A binder for this site on a PilZ domain-containing protein from Massilia has to satisfy a chemically mixed surface. Its strands set leucine, valine and tyrosine side chains among charged ones, while a helix and nearby loops add both acids and bases. An antibody must cover the greasy patches without leaving polar groups stranded. All structures and outcomes described here are computational predictions, plausible but not measured by experiment.

Target sequence: MTVEQRNSLRRVIKTKALLALDGRGTDSGRTTDVGMDGLGINFPDPVDAGRPGYVRFTVLMEGQPSVVTARVKTQYCIFSQGEFKVGLQFMDLDQSASVVISRYLR

Starting antibody Fv: VH: QVQLQQSGAELMNPGASVKISCKSTGYSFTSYFIEWVKQRPGHGLEWMGEIITSAGIVNHNEKFKGKAIFTADASSNTAYMELSSLTSEDSAVYYCARLDLNPFSYLAYWGQGTLVTVSA VL: DVLMTQTPLSLPVSLGDQASISCRSSQTSLNSDGFIDVEWYLQKPGQSPKLLIYKNSNRFSGVPDRVSGSGSGTDFTLKISRVEAEDLGVYYCFQINVLPFTFGGGTKLEIK

Here is the predicted structure of the unmutated complex.
Amino acid sequence: MTVEQRNSLRRVIKTKALLALDGRGTDSGRTTDVGMDGLGINFPDPVDAGRPGYVRFTVLMEGQPSVVTARVKTQYCIFSQGEFKVGLQFMDLDQSASVVISRYLR
Amino acid sequence: QVQLQQSGAELMNPGASVKISCKSTGYSFTSYFIEWVKQRPGHGLEWMGEIITSAGIVNHNEKFKGKAIFTADASSNTAYMELSSLTSEDSAVYYCARLDLNPFSYLAYWGQGTLVTVSA
Amino acid sequence: DVLMTQTPLSLPVSLGDQASISCRSSQTSLNSDGFIDVEWYLQKPGQSPKLLIYKNSNRFSGVPDRVSGSGSGTDFTLKISRVEAEDLGVYYCFQINVLPFTFGGGTKLEIK
């Protein structure tokens, strides 16, 4: 049985996001791209790589803003153009989040 | 103990404005969102919007854009909702509730409600 | 907006009866993939709503085993296996997946 690999597919998404990293408060940023495996976000402040947390962002689908909340872990944090580009790995997508993201990627 | 304490009942004239407070204790105010819910007699519960307390970012139910303004003051751990241009349709009990995000989204902690009555 | 329709509006019971309350989300292509989950709340007169069930079937802390939730897609159910006096009040379903978040119209559980 062939399983289609969707981890490499990414689509641009530009919306506000909230990132609540364990042991730190909640911060806001702007998303850059999303795939089934993760989310890119620009932040004004640096974050440690490898830190678990939660992210919340909105996906606009068919005119309806759908909320995605997901358990994440930071993969990298790179300073660029006065902001920090943060890569987030999705750890456990629930059914609702998985459906929304997969449809957005179609 | 997580507690949300709302300001007291208000009797208002049509066309006036009212500001309702929701003071949080027993948790880190900026780590959670505050949701606002309206309950008119005979109409049940209606979600009005939310404020992300750490950033002051608001998501409105479009129905309440221009009617309700949500703010938060982290120094006093208090969220506010201001209702403007009051009419009899604004007569209701208004609740604040804390949105939990870890690990699931739900409203486990509610304020006691604030009754707003707009006279004819 | 995702419309949440509860039935019945009023459910008269005798103590010890089983009660069943239905909540249906409006039909959209998103709903058919299991996108919407529901929460259930109980509100007693003069009190704030209390969380009972989240994500369709998970009981919140302190909620007795006789209260259960089920369903997926567009059809969701709250059941009380043996109604006690403390179960009386108005039940609301609620979705927190699609903005604006929406409540059902409520179901009043009351004694015959």

Antibody residues are labelled HC (heavy chain) or LC (light chain) and numbered sequentially along each chain, and unlabelled residues are the target's. Each design was made from the best one so far, the incumbent, and compared with it.

In the starting model, HC Phe33 lay against Leu18 and Arg56, and HC Glu50 formed a salt bridge with Arg56. CDR-L3 made backbone hydrogen bonds to Pro65 and Val67, while CDR-L1 met the helix bearing Ser96, Val99 and Arg103.

The first design combined HC Ala55Val in CDR-H2 with HC Pro103Leu and HC Ser105Asp in CDR-H3, and the modelled interface deteriorated sharply. The original residues had only grazed Ser28, Tyr54 and Thr69, respectively, and the variant could not be placed with confidence. Removing a proline may have loosened the loop, but no single swap could be blamed.

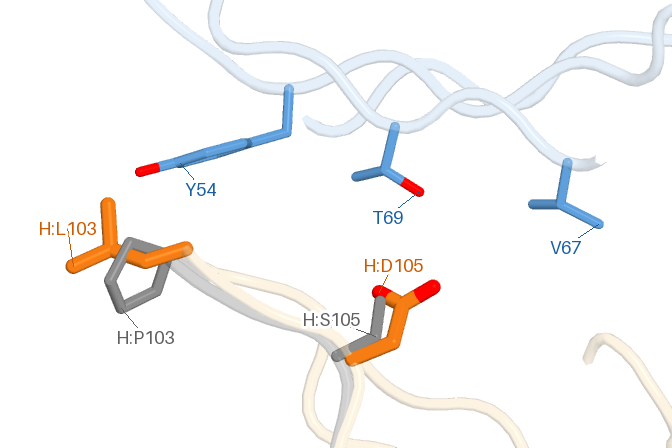
HC Pro103Leu and HC Ser105Asp laid onto the earlier pose by Tyr54, Val67 and Thr69, with old side chains gray, new ones orange and target residues blue. In every panel, a dashed line is a polar contact in that particular model; the discussion ignores those that don't recur across predictions.

HC Ala55Lys, on its own, was predicted to be helpful. Where alanine had scarcely reached Ser28, lysine lay against Asp27. Its length and positive charge plausibly suited this acidic spot, although no salt bridge appeared. Elsewhere, HC Leu101 gained contact with Tyr54 and LC Asn97 hydrogen-bonded to Ser96, while LC Phe35 lost its packing there. This design became the incumbent.

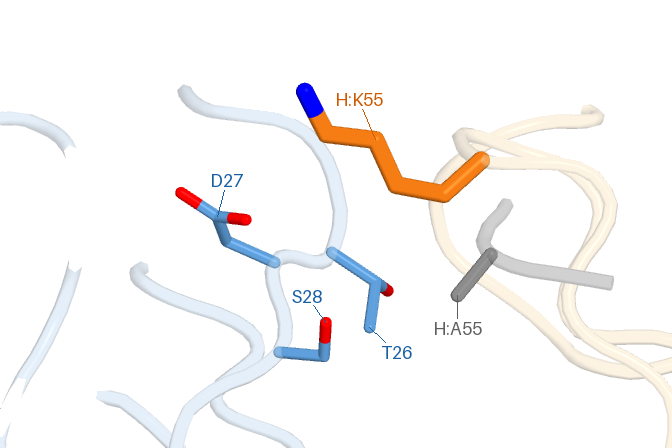
HC Ala55Lys beside Thr26, Asp27 and Ser28.

With HC Glu50Tyr, HC Leu101Ile and HC Asn102Ser together, the modelled interaction got far weaker, and no reliable pose emerged. HC Glu50 had paired with Arg56, HC Leu101 had rested on Tyr54, and HC Asn102 had brushed Tyr54 and Thr69. Depriving the arginine of its counter-charge was a plausible cause, though the two CDR-H3 swaps may have contributed.

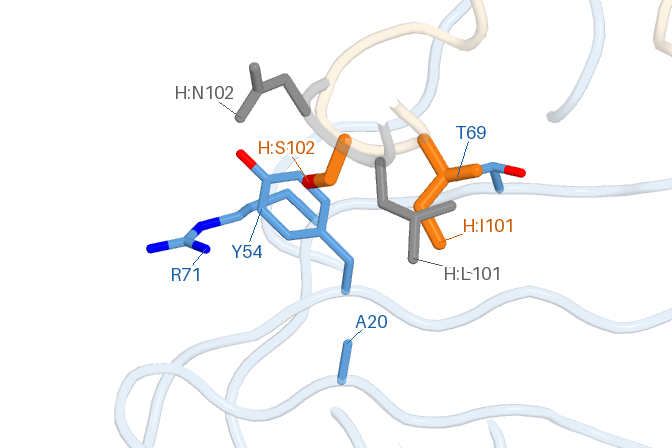
HC Leu101Ile and HC Asn102Ser overlaid on the earlier pose near Ala20, Tyr54, Thr69 and Arg71.

The combination of HC Leu101Phe, LC Leu30Gln and LC Val98Ile was predicted to be harmful. The phenylalanine spread beyond Tyr54 onto Leu18, Ala20 and Arg56. LC Gln30 traded packing against Glu62 for a backbone hydrogen bond to Arg103, and LC Ile98 stayed against Gln64. However, LC Asp33 left Val99, and LC Phe35 left Ser66 and Val100 while regaining Ser96. Losses around CDR-L1 may have outweighed the ring's wider reach.

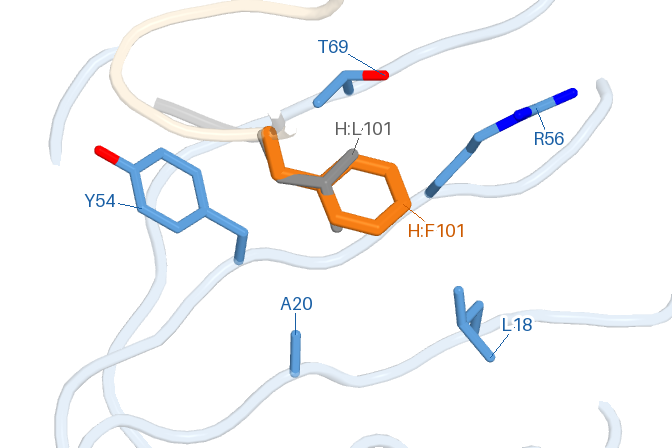
HC Leu101Phe among Leu18, Ala20, Tyr54, Arg56 and Thr69.

Three swaps in CDR-L1, LC Gly34Val, LC Phe35Tyr and LC Asp37Glu, improved the modelled interface. Glycine had hardly touched the helix, whereas valine packed against Gln64 and hydrogen-bonded to Arg103 through its backbone. The tyrosine sat on Ser96 and Val99, giving up phenylalanine's contacts with Ser66 and Val100 and its backbone bond to Ser96. LC Asp37 had been close to the like-charged Asp94, while glutamate merely skimmed Gln95 and Ser96.

That relief of repulsion and the valine's added surface may have paid for the costs: LC Asp33 lost its salt bridge to Arg103 and came near Glu62, and HC Leu101 left Tyr54. The three swaps entered the incumbent as a group, their separate contributions unknown.

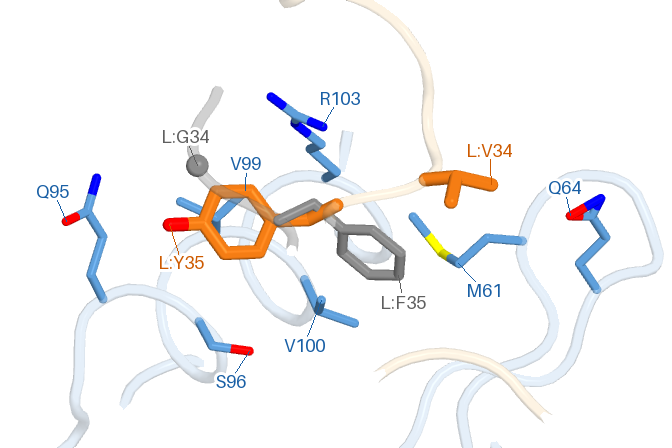
LC Phe35Tyr and LC Gly34Val with Met61, Gln64, Gln95, Ser96, Val99, Val100 and Arg103.

HC Ser105Arg strengthened the modelled interaction. Serine had barely reached Thr69, but arginine packed against it, suggesting that length mattered here, since no ion pair formed. HC Ile57 also gained contact with Lys16, HC Leu101 with Arg56, and HC Pro103 with Ala70, as though the heavy chain had settled more closely onto the strands. The arginine was carried forward.

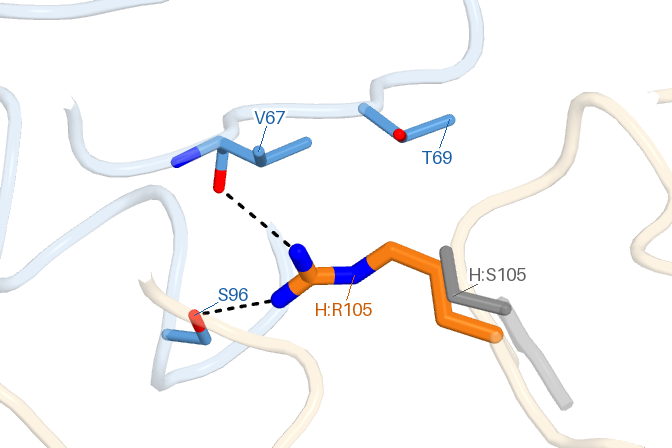
HC Ser105Arg near Val67, Thr69 and Ser96.

HC Phe33Asp, in CDR-H1, was predicted to be very harmful. The ring had covered Leu18 and Arg56, and with aspartate the model found no convincing pose. An acid near arginine can look attractive, but Arg56 already had HC Glu50 as a partner, and a small charged group probably could not replace the nonpolar cover over Leu18.

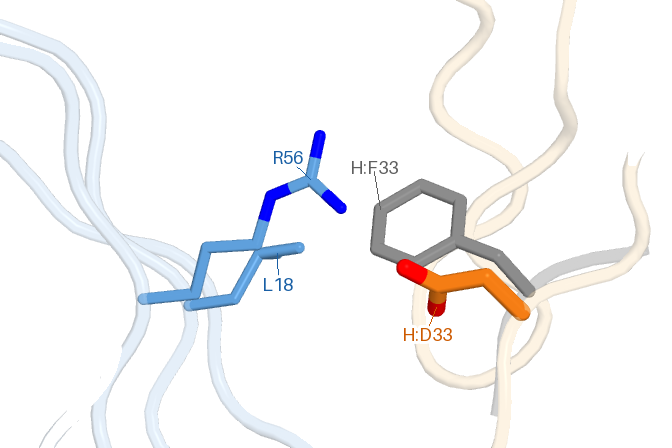
HC Phe33Asp superimposed on the earlier pose beside Leu18 and Arg56.

The modelled interface deteriorated with HC Val58Ala. Neither side chain made steady contact with the target, yet the neighbouring HC Ile57 lost its hold on Lys16. The valine may have helped to position CDR-H2 from behind the binding surface.

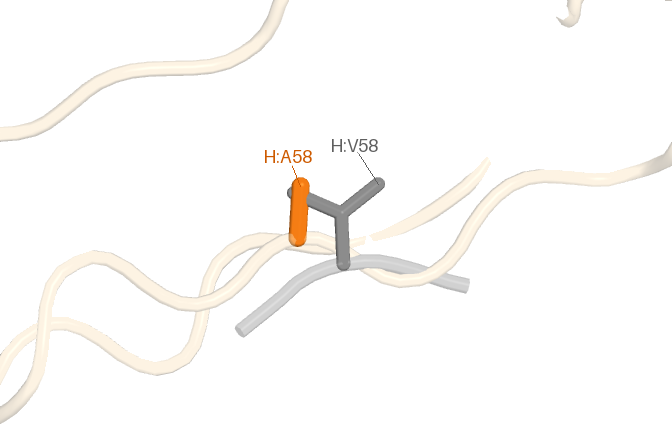
HC Val58Ala, with no target residue close enough to draw.

LC Ile96Ser made the modelled interaction much weaker. The isoleucine had no lasting target contact, so the contacts did not explain why the variant's placement became uncertain. One possibility was that its hydrophobic bulk braced CDR-L3, where the adjacent LC Asn97 bonded to the target's backbone.

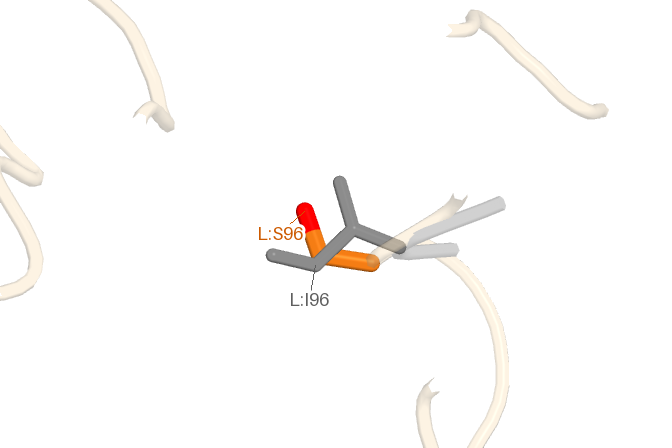
LC Ile96Ser, with no target residue within drawing range.

For LC Glu37Tyr, the prediction was again severe harm, with no trustworthy pose. The glutamate had only brushed Gln95 and Ser96, but light contact need not mean spare room. A rigid aromatic ring may have crowded the helix or the antibody's own loops.

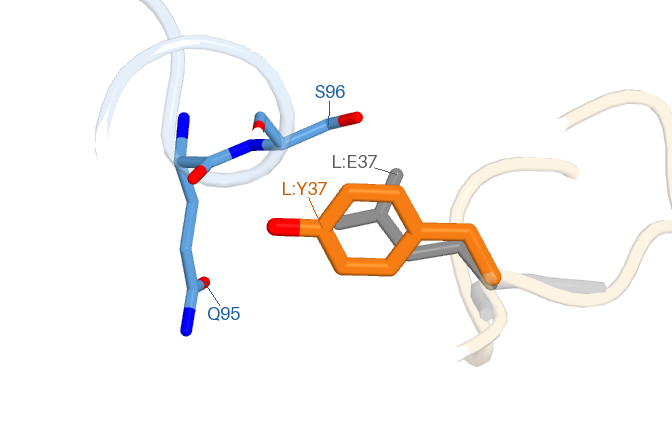
LC Glu37Tyr laid onto the earlier pose next to Gln95 and Ser96.

LC Asn97His weakened the modelled interaction. Histidine preserved both of asparagine's hydrogen bonds, one backbone to backbone with Val67 and the other to Ser96. The losses were in the other chain, where HC Ile57 left Lys16 and HC Pro103 left Tyr54 and Ala70. The larger ring may have shifted how the whole antibody sat.

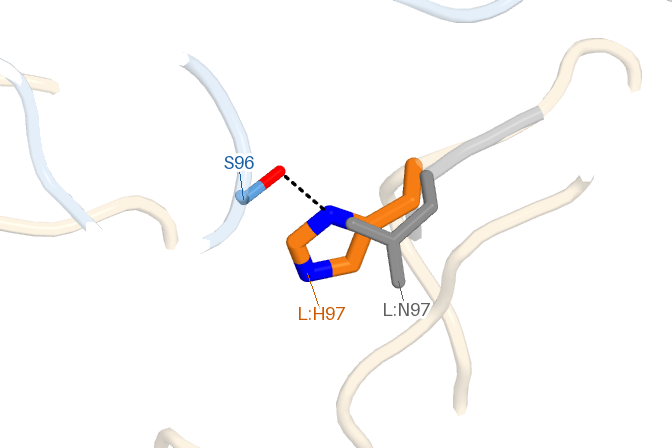
LC Asn97His beside Ser96.

At the same position, LC Asn97Ile caused a steep deterioration of the modelled interface, and the complex could no longer be placed reliably. Isoleucine has no side-chain group to bond with Ser96, and its branching may have disturbed the backbone pairing with Val67. Together with the histidine result, this suggested a need for a side chain both compact and polar.

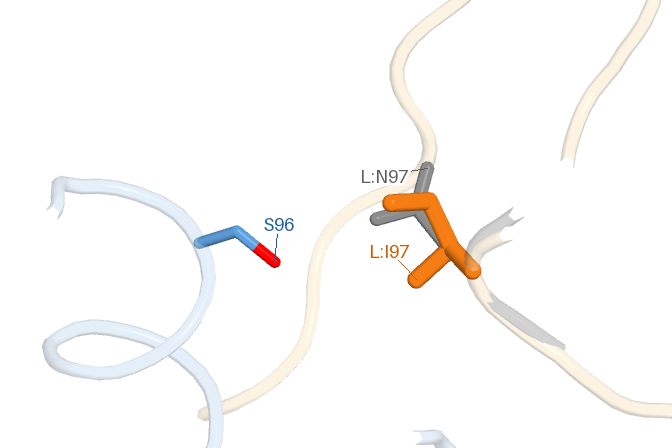
LC Asn97Ile overlaid on the earlier pose near Ser96.

A design with HC Phe33Leu, LC Ser32Leu and LC Glu37Asp was predicted to be harmful. HC Leu33 kept the contact with Leu18 but not with Arg56. LC Leu32 reached Met61, where serine had only grazed Glu62, and LC Asp37 brought negative charge back near Asp94. Hydrogen bonds appeared at Thr26 and Gln95, while LC Val34 left Gln64. Reduced cover over Arg56 and renewed repulsion were both plausible, but unseparated, causes.

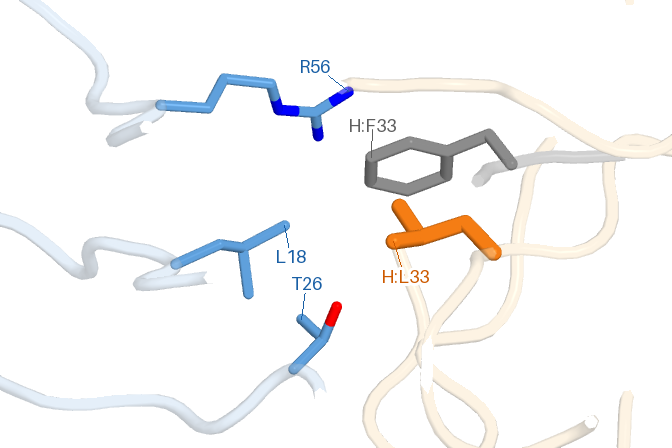
HC Phe33Leu with Leu18, Thr26 and Arg56.

The modelled interaction became far weaker with HC Asn59Arg, HC Leu101Arg and LC Asp33Gln. HC Arg59 placed positive charge beside Arg56, which asparagine had hardly touched. HC Arg101 abandoned leucine's packing on Arg56 for contact with Ala20 and hydrogen bonds to the backbone of Ala20, Leu21 and Arg24. HC Phe33 lost Arg56 as well. LC Gln33 removed a repulsion with Glu62 and kept a backbone bond to Arg103, but gave up aspartate's packing there and its salt bridge with Arg106. The new hydrogen bonds apparently could not offset poorer surroundings for the target's arginines.

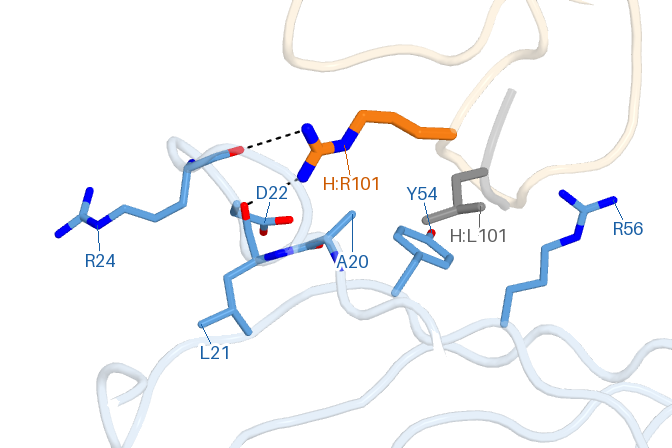
HC Leu101Arg among Ala20, Leu21, Asp22, Arg24, Tyr54 and Arg56.

LC Val98Asn was predicted to be harmless but brought no clear gain. Valine had lightly touched Gln64, Pro65 and Ser66. Asparagine hydrogen-bonded to Ser66, and LC Leu99 added a backbone bond to Gln64. Such bonds may only have repaid the cost of displacing water, and the incumbent stayed.

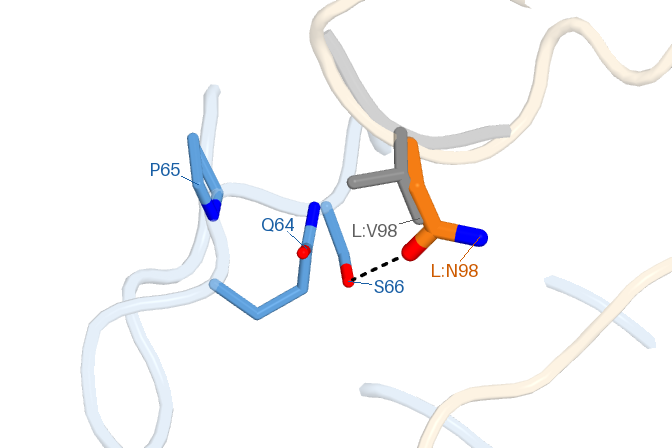
LC Val98Asn beside Gln64, Pro65 and Ser66.

The best design overall carried HC Ala55Lys, HC Ser105Arg, LC Gly34Val, LC Phe35Tyr and LC Asp37Glu. Its interface was modelled with confidence and was predicted to be far better than the starting one.

Final antibody Fv: VH: QVQLQQSGAELMNPGASVKISCKSTGYSFTSYFIEWVKQRPGHGLEWMGEIITSKGIVNHNEKFKGKAIFTADASSNTAYMELSSLTSEDSAVYYCARLDLNPFRYLAYWGQGTLVTVSA VL: DVLMTQTPLSLPVSLGDQASISCRSSQTSLNSDVYIEVEWYLQKPGQSPKLLIYKNSNRFSGVPDRVSGSGSGTDFTLKISRVEAEDLGVYYCFQINVLPFTFGGGTKLEIK

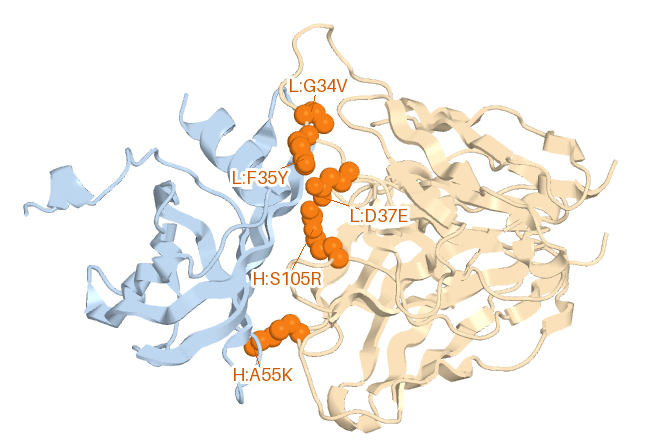
The whole final complex, with the target pale blue, the binder pale orange and side chains that differ from the start as orange spheres.

On the target's strands, the predictions favored an aromatic HC Phe33 over Leu18 and Arg56, with the acidic HC Glu50 pairing with that arginine and HC Leu101 packed against it. Long basic side chains were favored where small ones had fallen short: HC Lys55 at Thr26 and Asp27, and HC Arg105 at Thr69. HC Pro103 supplied contact with Tyr54, Thr69 and Ala70.

In the light chain, they favored a compact, polar LC Asn97 bonding to Val67 and Ser96, with the hydrophobic LC Leu99 and LC Phe101 covering Val67. Around the helix, the preferred set was LC Val34, LC Tyr35 and LC Glu37, while LC Asp33 and LC Lys55 provided counter-charges for Arg106 and Asp94.

The predictions argued against an acid at HC position 33, aromatic bulk at LC position 37, and a larger or nonpolar residue at LC position 97. Less certainly, because those swaps came in groups, they discouraged like charges beside Arg56 or Asp94. They also favored preserving the hydrophobic HC Val58 and LC Ile96, even though neither steadily touched the target.